# Minibinder edits against an archaeal Mrr domain protein

The target was the restriction endonuclease type IV Mrr domain-containing protein of a Thermoprotei archaeon.

Target sequence: MSIEVAKKVRFFLERKGFNVSSPGFLKGSSGVEHNFDIVAVKRNRMLCIDIQKNDPYIDCLSAYLKAVDISEKKVIFVCRKEVQNLIPRDILDHLDLILYSDTENLLEKLNEKIQ

Starting binder: MSNKELLKRLKSLLSAIRKLLKSKSDSGDDEEKEALEFIIEALERMIKFLENGDPKGISVDDIDDYLEVLARFIKR

Modelled complex:
Amino acid sequence: MSIEVAKKVRFFLERKGFNVSSPGFLKGSSGVEHNFDIVAVKRNRMLCIDIQKNDPYIDCLSAYLKAVDISEKKVIFVCRKEVQNLIPRDILDHLDLILYSDTENLLEKLNEKIQ
Amino acid sequence: MSNKELLKRLKSLLSAIRKLLKSKSDSGDDEEKEALEFIIEALERMIKFLENGDPKGISVDDIDDYLEVLARFIKR
């Protein structure tokens, strides 16, 4: 299901005019080159998107550390609604969450963020 | 880096974060303590998955990168 979600997010962003890399890469201040599920670029907008795959703690920590290392951009972490209760505020300050129940709900929220 | 070396590094990092959490318990900064507890939980899960051989999509190269970033975070 998470693979299907990533494909639908990619397709959606391509239809909105973004140039999409899946996976996409961005070098952090540490020198580490970070892998994102999706990096989408349109004019002066860049979206770095990680989608929850397996363990919510590990996946969220990964997204958080990337966000901290990139510092100037928020990483969008796409996750199931129940994951929200696990994420402390200090971590939330570095992430941009999309909480979804189904693909349509996810794309609606993503559309609001790209406006 | 081998899984054995990665586990040793993960356990060392976990110990350092637990000590940091313990030193912070007197300060009363609940938000920082919650963040450290979350990191501890994630590291414990990484160790458990690697020790059990569970294929949770954990890449040795990816974890090494995470640990480098996390080590810098701890030095603050």
């Amino acid at each position: 299901m998470s693979i299907e979600v990533a494909k639908k997010v990619r397709f959606f962003l391509e239809r909105k005019g973004f140039n999409v890399s899946s996976p996409g890469f961005l070098k952090g201040s540490s020198g580490v080159e970070h892998n994102f599920d999706i990096v989408a670029v349109k004019r002066n907008r860049m979206l770095c998107i990680d989608i929850q795959k397996n363990d919510p703690y590990i996946d969220c920590l990964s997204a958080y550390l990337k966000a901290v290392d990139i510092s100037e951009k928020k990483v969008i972490f796409v996750c199931r609604k129940e994951v929200q209760n696990l994420i402390p505020r200090d971590i939330l300050d570095h992430l941009d969450l999309i909480l979804y129940s189904d693909t349509e709900n996810l794309l609606e929220k993503l559309n609001e963020k790209i406006q | 880096m081998s899984n054995k070396e990665l586990l040793k590094r993960l356990k060392s990092l976990l110990s350092a974060i637990r000590k940091l959490l313990k030193s912070k318990s007197d300060s009363g900064d609940d938000e920082e303590k919650e963040a450290l507890e979350f990191i501890i939980e994630a590291l414990e899960r990484m160790i458990k998955f690697l020790e059990n051989g569970d294929p949770k999509g954990i890449s040795v190269d990816d974890i090494d990168d995470y640990l480098e970033v996390l080590a810098r975070f701890i030095k603050r």

All structures and binding effects described here were computed, and none was measured.

## I39->V + E68->Y

Binder I39, in helix 2, rested against target L61, while E68, in helix 3, grazed target V32. In comparison to the running best, initially the starting binder, this mutant showed a large predicted loss of affinity. No reliable bound structure emerged. Valine may have left a gap beside the leucine, or tyrosine may have been too bulky.

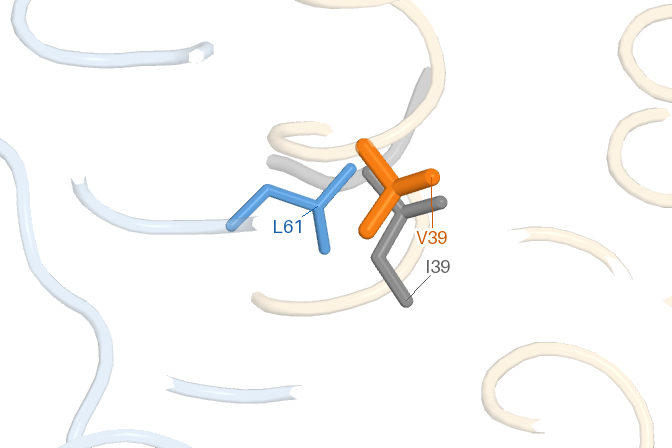
I39->V overlaid on the earlier pose near target L61, with the old side chain gray, the new one orange and target residues blue. Throughout, dashed lines are the polar contacts of just the one model drawn; the description keeps to bonds found in a majority of the models.

## A35->N + L70->W + R72->S

A35, in helix 2, lay just within reach of target P88, D90 and I91. In helix 3, L70 touched target L65 and R72 hydrogen-bonded to the target's S30 backbone. Against the running best, predicted binding was far weaker, and the complex could not be modelled with confidence. Polar asparagine beside a partly nonpolar patch and an oversized tryptophan were both plausible causes.

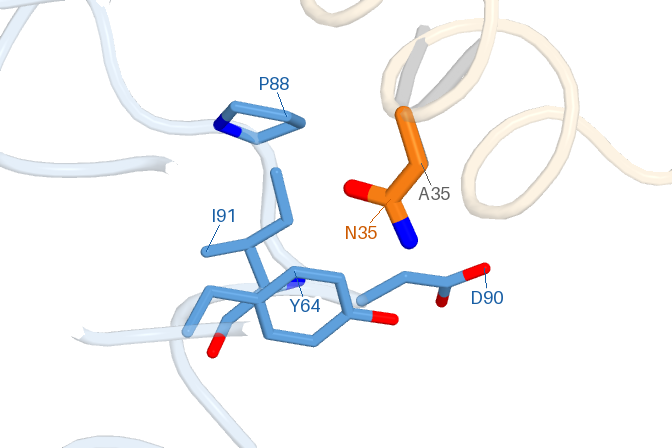
A35->N overlaid on the earlier pose near target Y64, P88, D90 and I91.

## A35->L + F49->Y

A35 only skimmed the target, while F49, farther along helix 2, lay against target D55 and I58. Carrying these edits, the binder was predicted to attach more firmly, and it became the running best. L35 nestled against target Y64, D90 and I91. Y49 kept the ring's contacts and added a hydrogen bond to target D55. Filling space and pairing a hydroxyl with a carboxylate could each have helped.

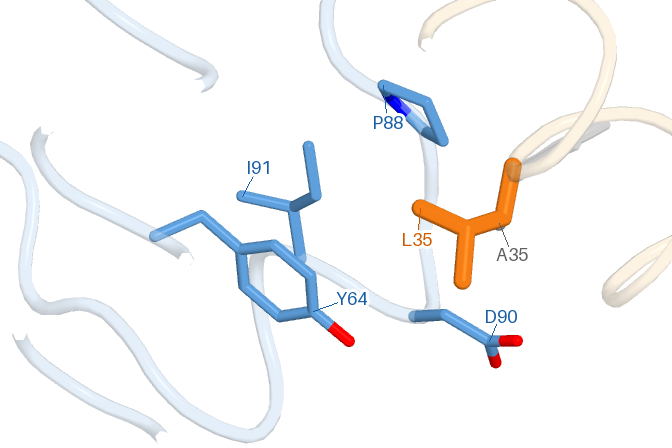
A35->L with target Y64, P88, D90 and I91.

## R18->K + R72->Q

R18, in helix 1, had no lasting target contact, and R72 bonded to the target's S30 backbone. The predicted verdict on this pair was neutral, and it was not kept. K18 remained uninvolved, and Q72 touched target S30 without the hydrogen bond, suggesting that the bond mattered little.

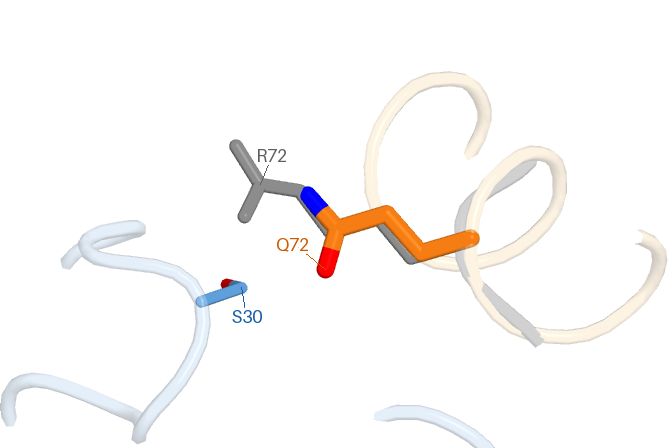
R72->Q with target S30.

## R45->A + R72->H

R45, in helix 2, formed a salt bridge with target D55 and lay along target Y57 and I58; R72 met target S30. Relative to the running best, the mutant lost predicted affinity. A45 reached only target I58, H72 made no stable contact, and binder Y49 lost its hydrogen bond. With both bonds gone, poorer pairing of target D55 was the likely cost.

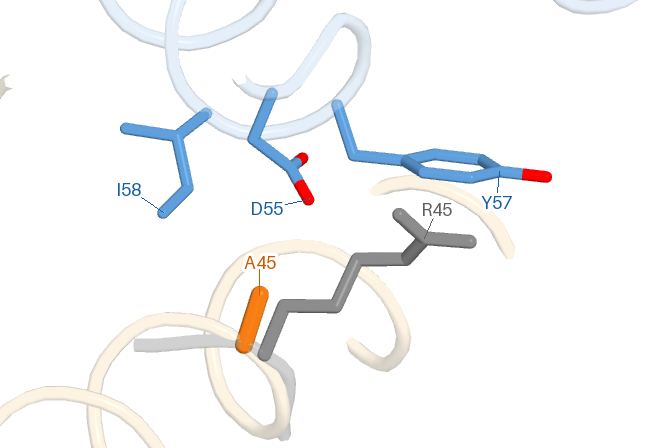
R45->A with target D55, Y57 and I58.

## E34->R + F38->D + K56->R

In helix 2, E34 brushed target P88 and R89, and F38 sat among target Y57, C60, L61, L86, P88 and I91. Loop residue K56 made a backbone hydrogen bond to target N54. Modelled binding was much weaker than for the running best.

R34 touched target D90, and R56 lost the backbone bond. D38 hydrogen-bonded to target Y57 but abandoned much of the pocket and brought negative charge near target D90. A carboxylate in this hydrophobic site probably outweighed the new polar contacts, which included a salt bridge from binder D62 to target K53.

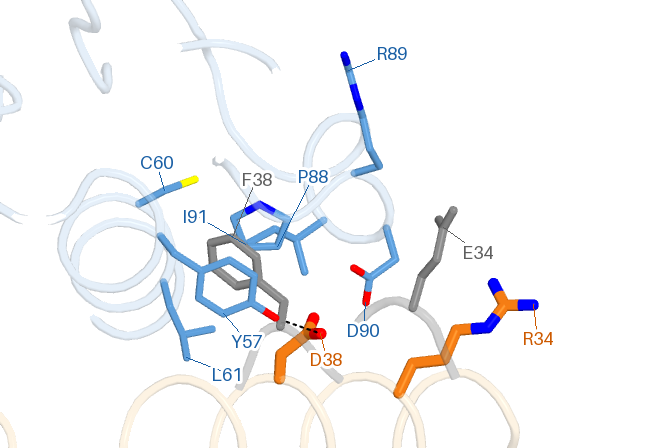
F38->D and E34->R with target Y57, C60, L61, P88, R89, D90 and I91.

## E32->G + R45->M + L70->M

E32, in helix 2, scarcely met target D90, R45 paired with target D55, and L70 leaned on target L65. With these edits, the binder was expected to hold far less firmly. G32 and M70 had much the same contacts as their predecessors. M45 still covered target Y57 and I58 but could not form the salt bridge. That loss may have been compounded by glycine loosening the helix.

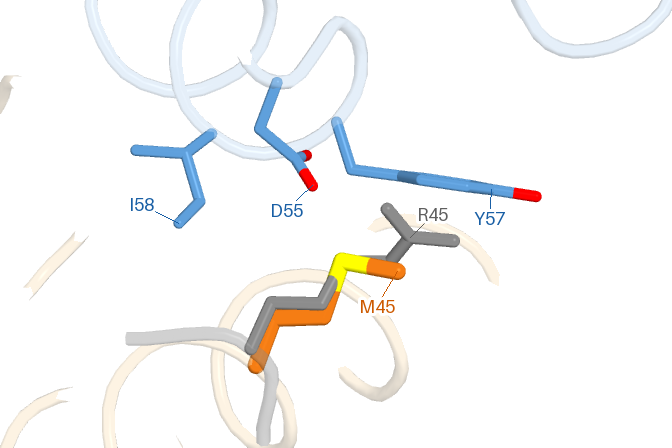
R45->M with target D55, Y57 and I58.

## S2->T + E41->I + Y66->D

S2, in the opening loop, had no regular target partner. E41, in helix 2, lay on target Y57, and Y66, in helix 3, hydrogen-bonded to target S62 and touched target L65. The computed verdict was favorable, and this mutant became the running best.

T2 stayed uninvolved, I41 touched the same tyrosine, and D66 kept the hydrogen bond while leaving the leucine. The contacts alone did not explain the gain. Isoleucine may have suited the aromatic ring better, and aspartate may have complemented the target's nearby K66.

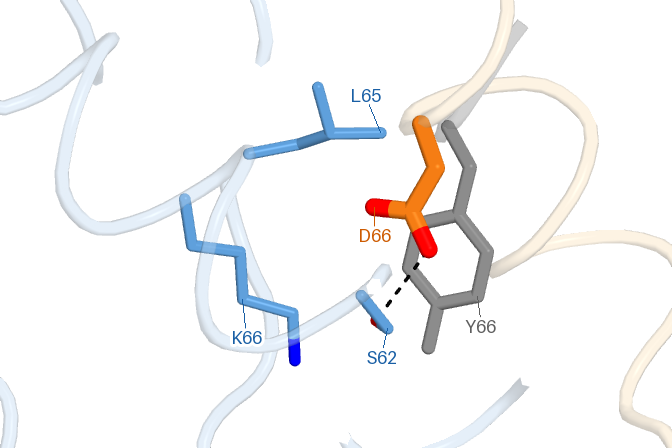
Y66->D with target S62, L65 and K66.

## A42->L + R45->K + E68->Q

A42, in helix 2, fitted against target Y57 and L61, R45 bridged to target D55, and E68 touched target V32. Compared with the running best, predicted affinity fell sharply, and no dependable pose was found. Since lysine preserved the charge and glutamine the size, the likeliest problem was leucine crowding a space suited to alanine.

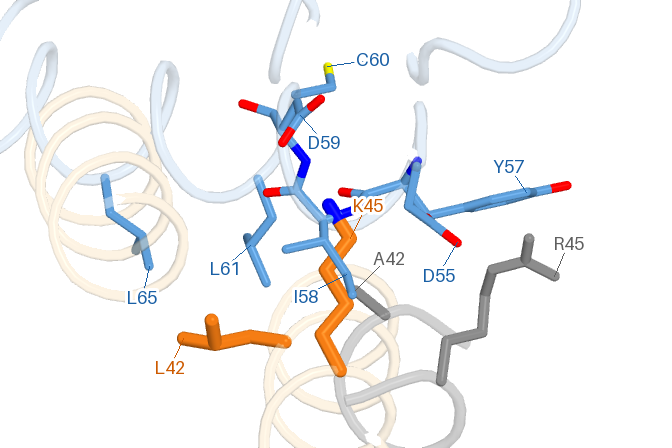
R45->K and A42->L overlaid on the earlier pose near target D55, Y57, I58, D59, C60, L61 and L65.

## L35->Y + M46->Y + V69->F

L35 touched target Y64, D90 and I91; M46, also in helix 2, met target I58; and V69, in helix 3, met target L65 and D69. Against the running best, the prediction was far weaker binding, with no trustworthy placement on the target. Each edit put a large ring at an existing contact, so any of them might have held the surfaces apart.

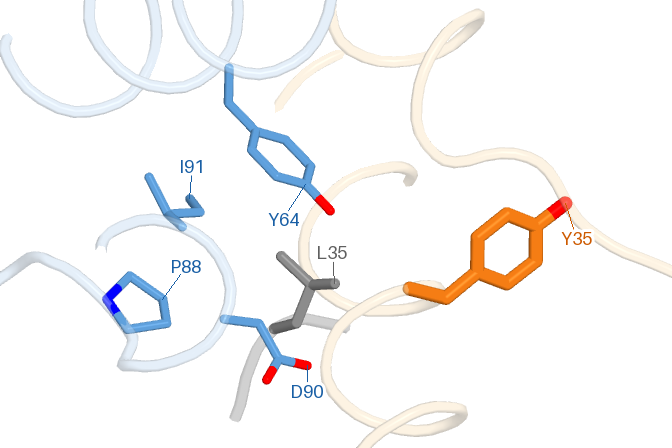
L35->Y overlaid on the earlier pose near target Y64, P88, D90 and I91.

## R45->H + F73->L

R45 supplied the salt bridge to target D55, and F73, in helix 3, touched target V68. Carrying both edits, the binder was predicted to attach about as firmly, and the running best stood. L73 still met the valine. H45 hydrogen-bonded to target D55 and covered target Y57 and I58, suggesting that a hydrogen bond could substitute for the ion pair.

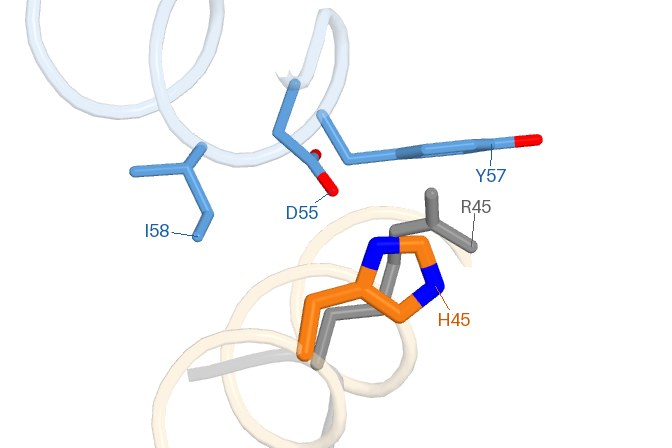
R45->H with target D55, Y57 and I58.

## E31->D + D62->S + R76->Q

E31, in helix 2, sat near the like-charged target D90. Loop residue D62 grazed target N35, and terminal R76 had no persistent contact. The predicted effect on binding was favorable, making this the running best.

D31 touched target R89, though it remained near target D90, while the contacts at 62 and 76 were unchanged. Elsewhere, binder G57 gained a backbone hydrogen bond to target N54, and binder S59 and V60 met target K53 and S62, respectively. Closer seating of this loop may have outweighed the contacts lost from binder R45 to target I58 and from binder E68 to target V32.

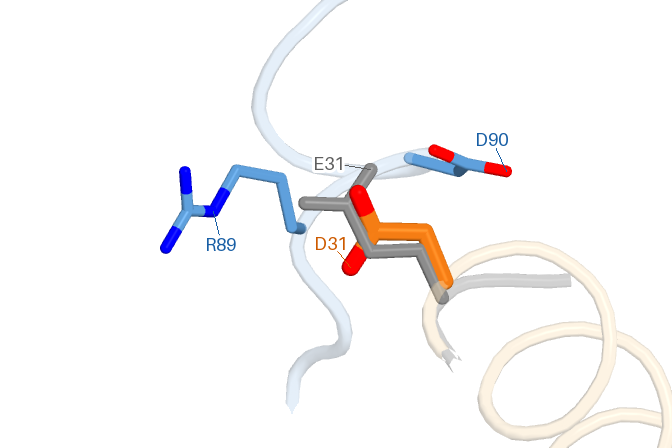
E31->D with target R89 and D90.

## R45->H + D65->G + R72->Q

R45 paired with target D55, while D65 and R72, in helix 3, touched target V32 and S30. In comparison to the running best, predicted affinity was essentially unchanged, and the edits were set aside. H45 again hydrogen-bonded to target D55, and G65 and Q72 barely reached their partners. The new loop contacts vanished, perhaps offset by bonding from the binder's K56 backbone to target N54 and contact between binder E68 and target V32.

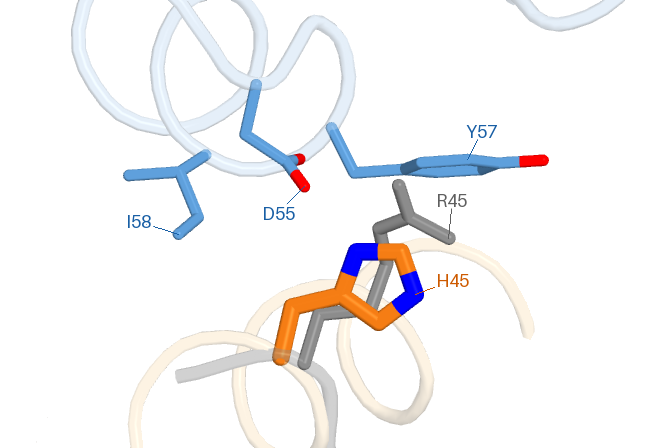
R45->H with target D55, Y57 and I58.

## K8->E + R45->H + D61->P

K8, in helix 1, had no steady partner on the target, R45 engaged target D55, and loop residue D61 brushed target N35. Computed binding was much weaker than for the running best, and no convincing complex formed. Histidine had been tolerated before, so suspicion fell on proline constraining the loop, or on the charge reversal disturbing the binder's fold.

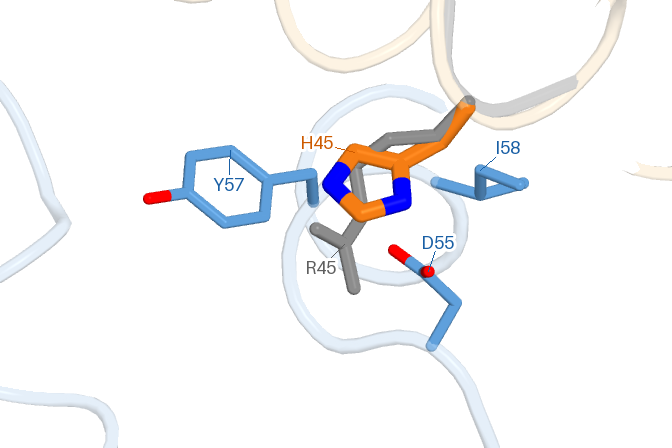
R45->H overlaid on the earlier pose near target D55, Y57 and I58.

## D31->E + Y49->N + L70->M

D31 touched target R89, Y49 bonded to target D55 and covered target I58, and L70 met target L65. So edited, the binder was predicted to attach far less firmly. E31 lost the arginine contact, M70 additionally reached target L61, and the loop contacts at binder 57, 59 and 60 disappeared. N49 left target D55 and hardly reached I58, probably because asparagine was too short to replace the ring and its hydroxyl.

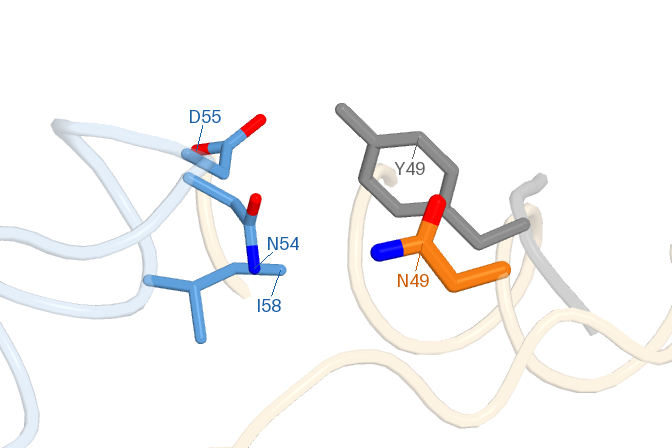
Y49->N with target N54, D55 and I58.

## E34->Y + F38->S + K56->R

E34 skimmed target P88 and R89, F38 filled the hydrophobic pocket, and K56 now only grazed target N54. The predicted verdict was strongly unfavorable, with no credible bound pose. Like aspartate earlier, serine probably left the pocket underfilled, although both mutants also changed position 34 and carried K56->R.

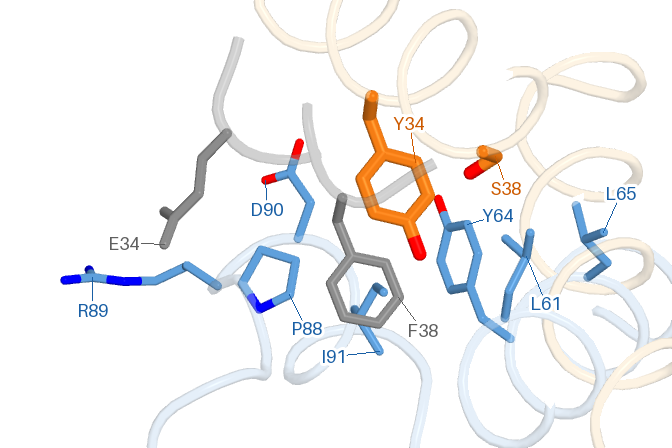
F38->S and E34->Y overlaid on the earlier pose near target L61, Y64, L65, P88, R89, D90 and I91.

## D65->G + R72->Q

D65 rested on target V32 and R72 on target S30. Relative to the running best, the mutant showed no real change in predicted affinity and was not adopted. Both contacts became marginal and the loop contacts again dropped away, while binder E68 met target V32. These contacts thus appeared dispensable. The similar result with R45->H added also indicated that histidine itself was roughly neutral.

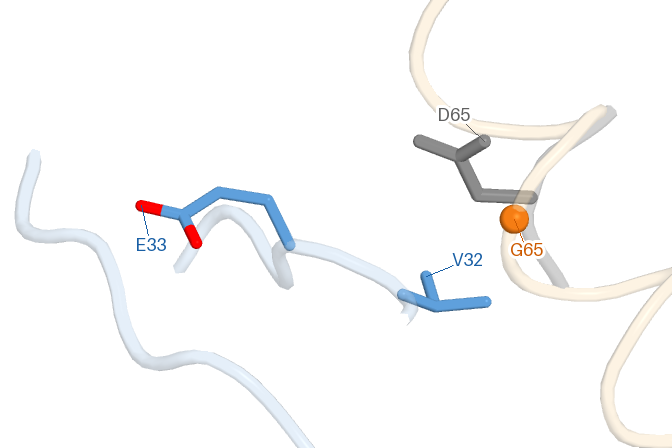
D65->G with target V32 and E33.

## D31->E + D66->K

D31 lay against target R89, and D66 hydrogen-bonded to target S62. Against the running best, predicted binding was weaker. E31 kept similar contacts, but binder K66 lost the hydrogen bond and sat against the target's own K66. The loop contacts were lost too. Repulsion between the lysines was a likely cause, consistent with tyrosine and aspartate both being accommodated there.

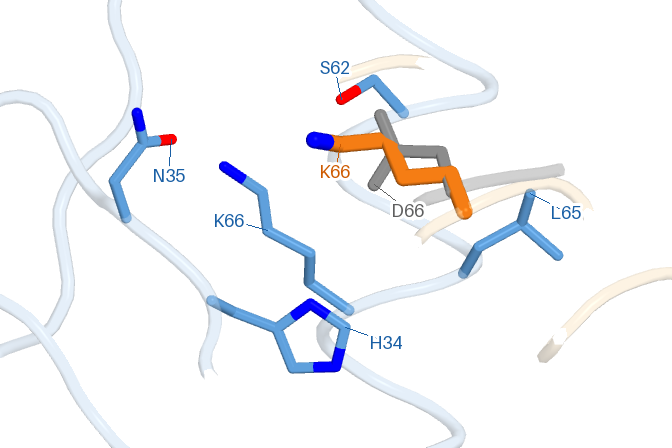
D66->K with target H34, N35, S62, L65 and K66.

## The resulting binder and the target's preferences

The best design overall carried A35->L + F49->Y, S2->T + E41->I + Y66->D, and E31->D + D62->S + R76->Q. It was predicted to bind far better than the starting binder, with a confidently modelled interface.

Final binder: MTNKELLKRLKSLLSAIRKLLKSKSDSGDDDEKELLEFIIIALERMIKYLENGDPKGISVDSIDDDLEVLARFIKQ

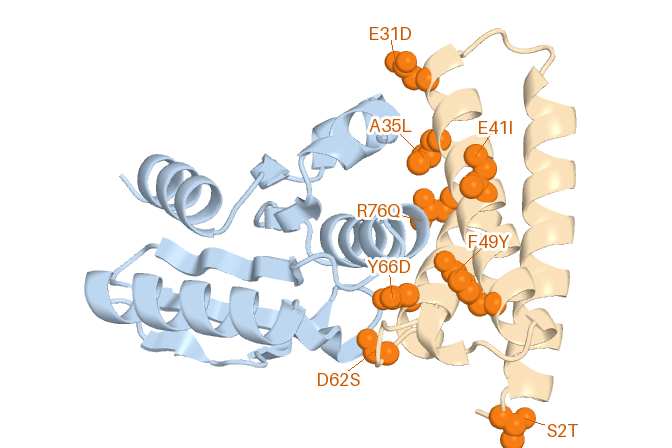
The whole final complex, with the target pale blue, the binder pale orange and side chains differing from the start as orange spheres.

Because edits came in groups, most individual preferences remained inferences. The predictions favored a hydrophobic face on binder helix 2: F38 in the pocket formed by target Y57, C60, L61, L86, P88 and I91, a medium-sized leucine at 35, and I39, I41, a small A42 and M46 along target Y57, I58 and L61. They also favored hydrogen-bond donors for target D55, with arginine or histidine at binder 45 and tyrosine at 49.

In helix 3, the predictions favored V69 and L70 against target L65, and aspartate at 66 bonding to target S62. Binder 31 fared best as aspartate, while 65 and 72 tolerated change. The features to avoid, by these predictions, were small polar residues at 38 or 49, nonpolar residues at 45, added bulk at snug contacts, positive charge at 66 and possibly proline at 61.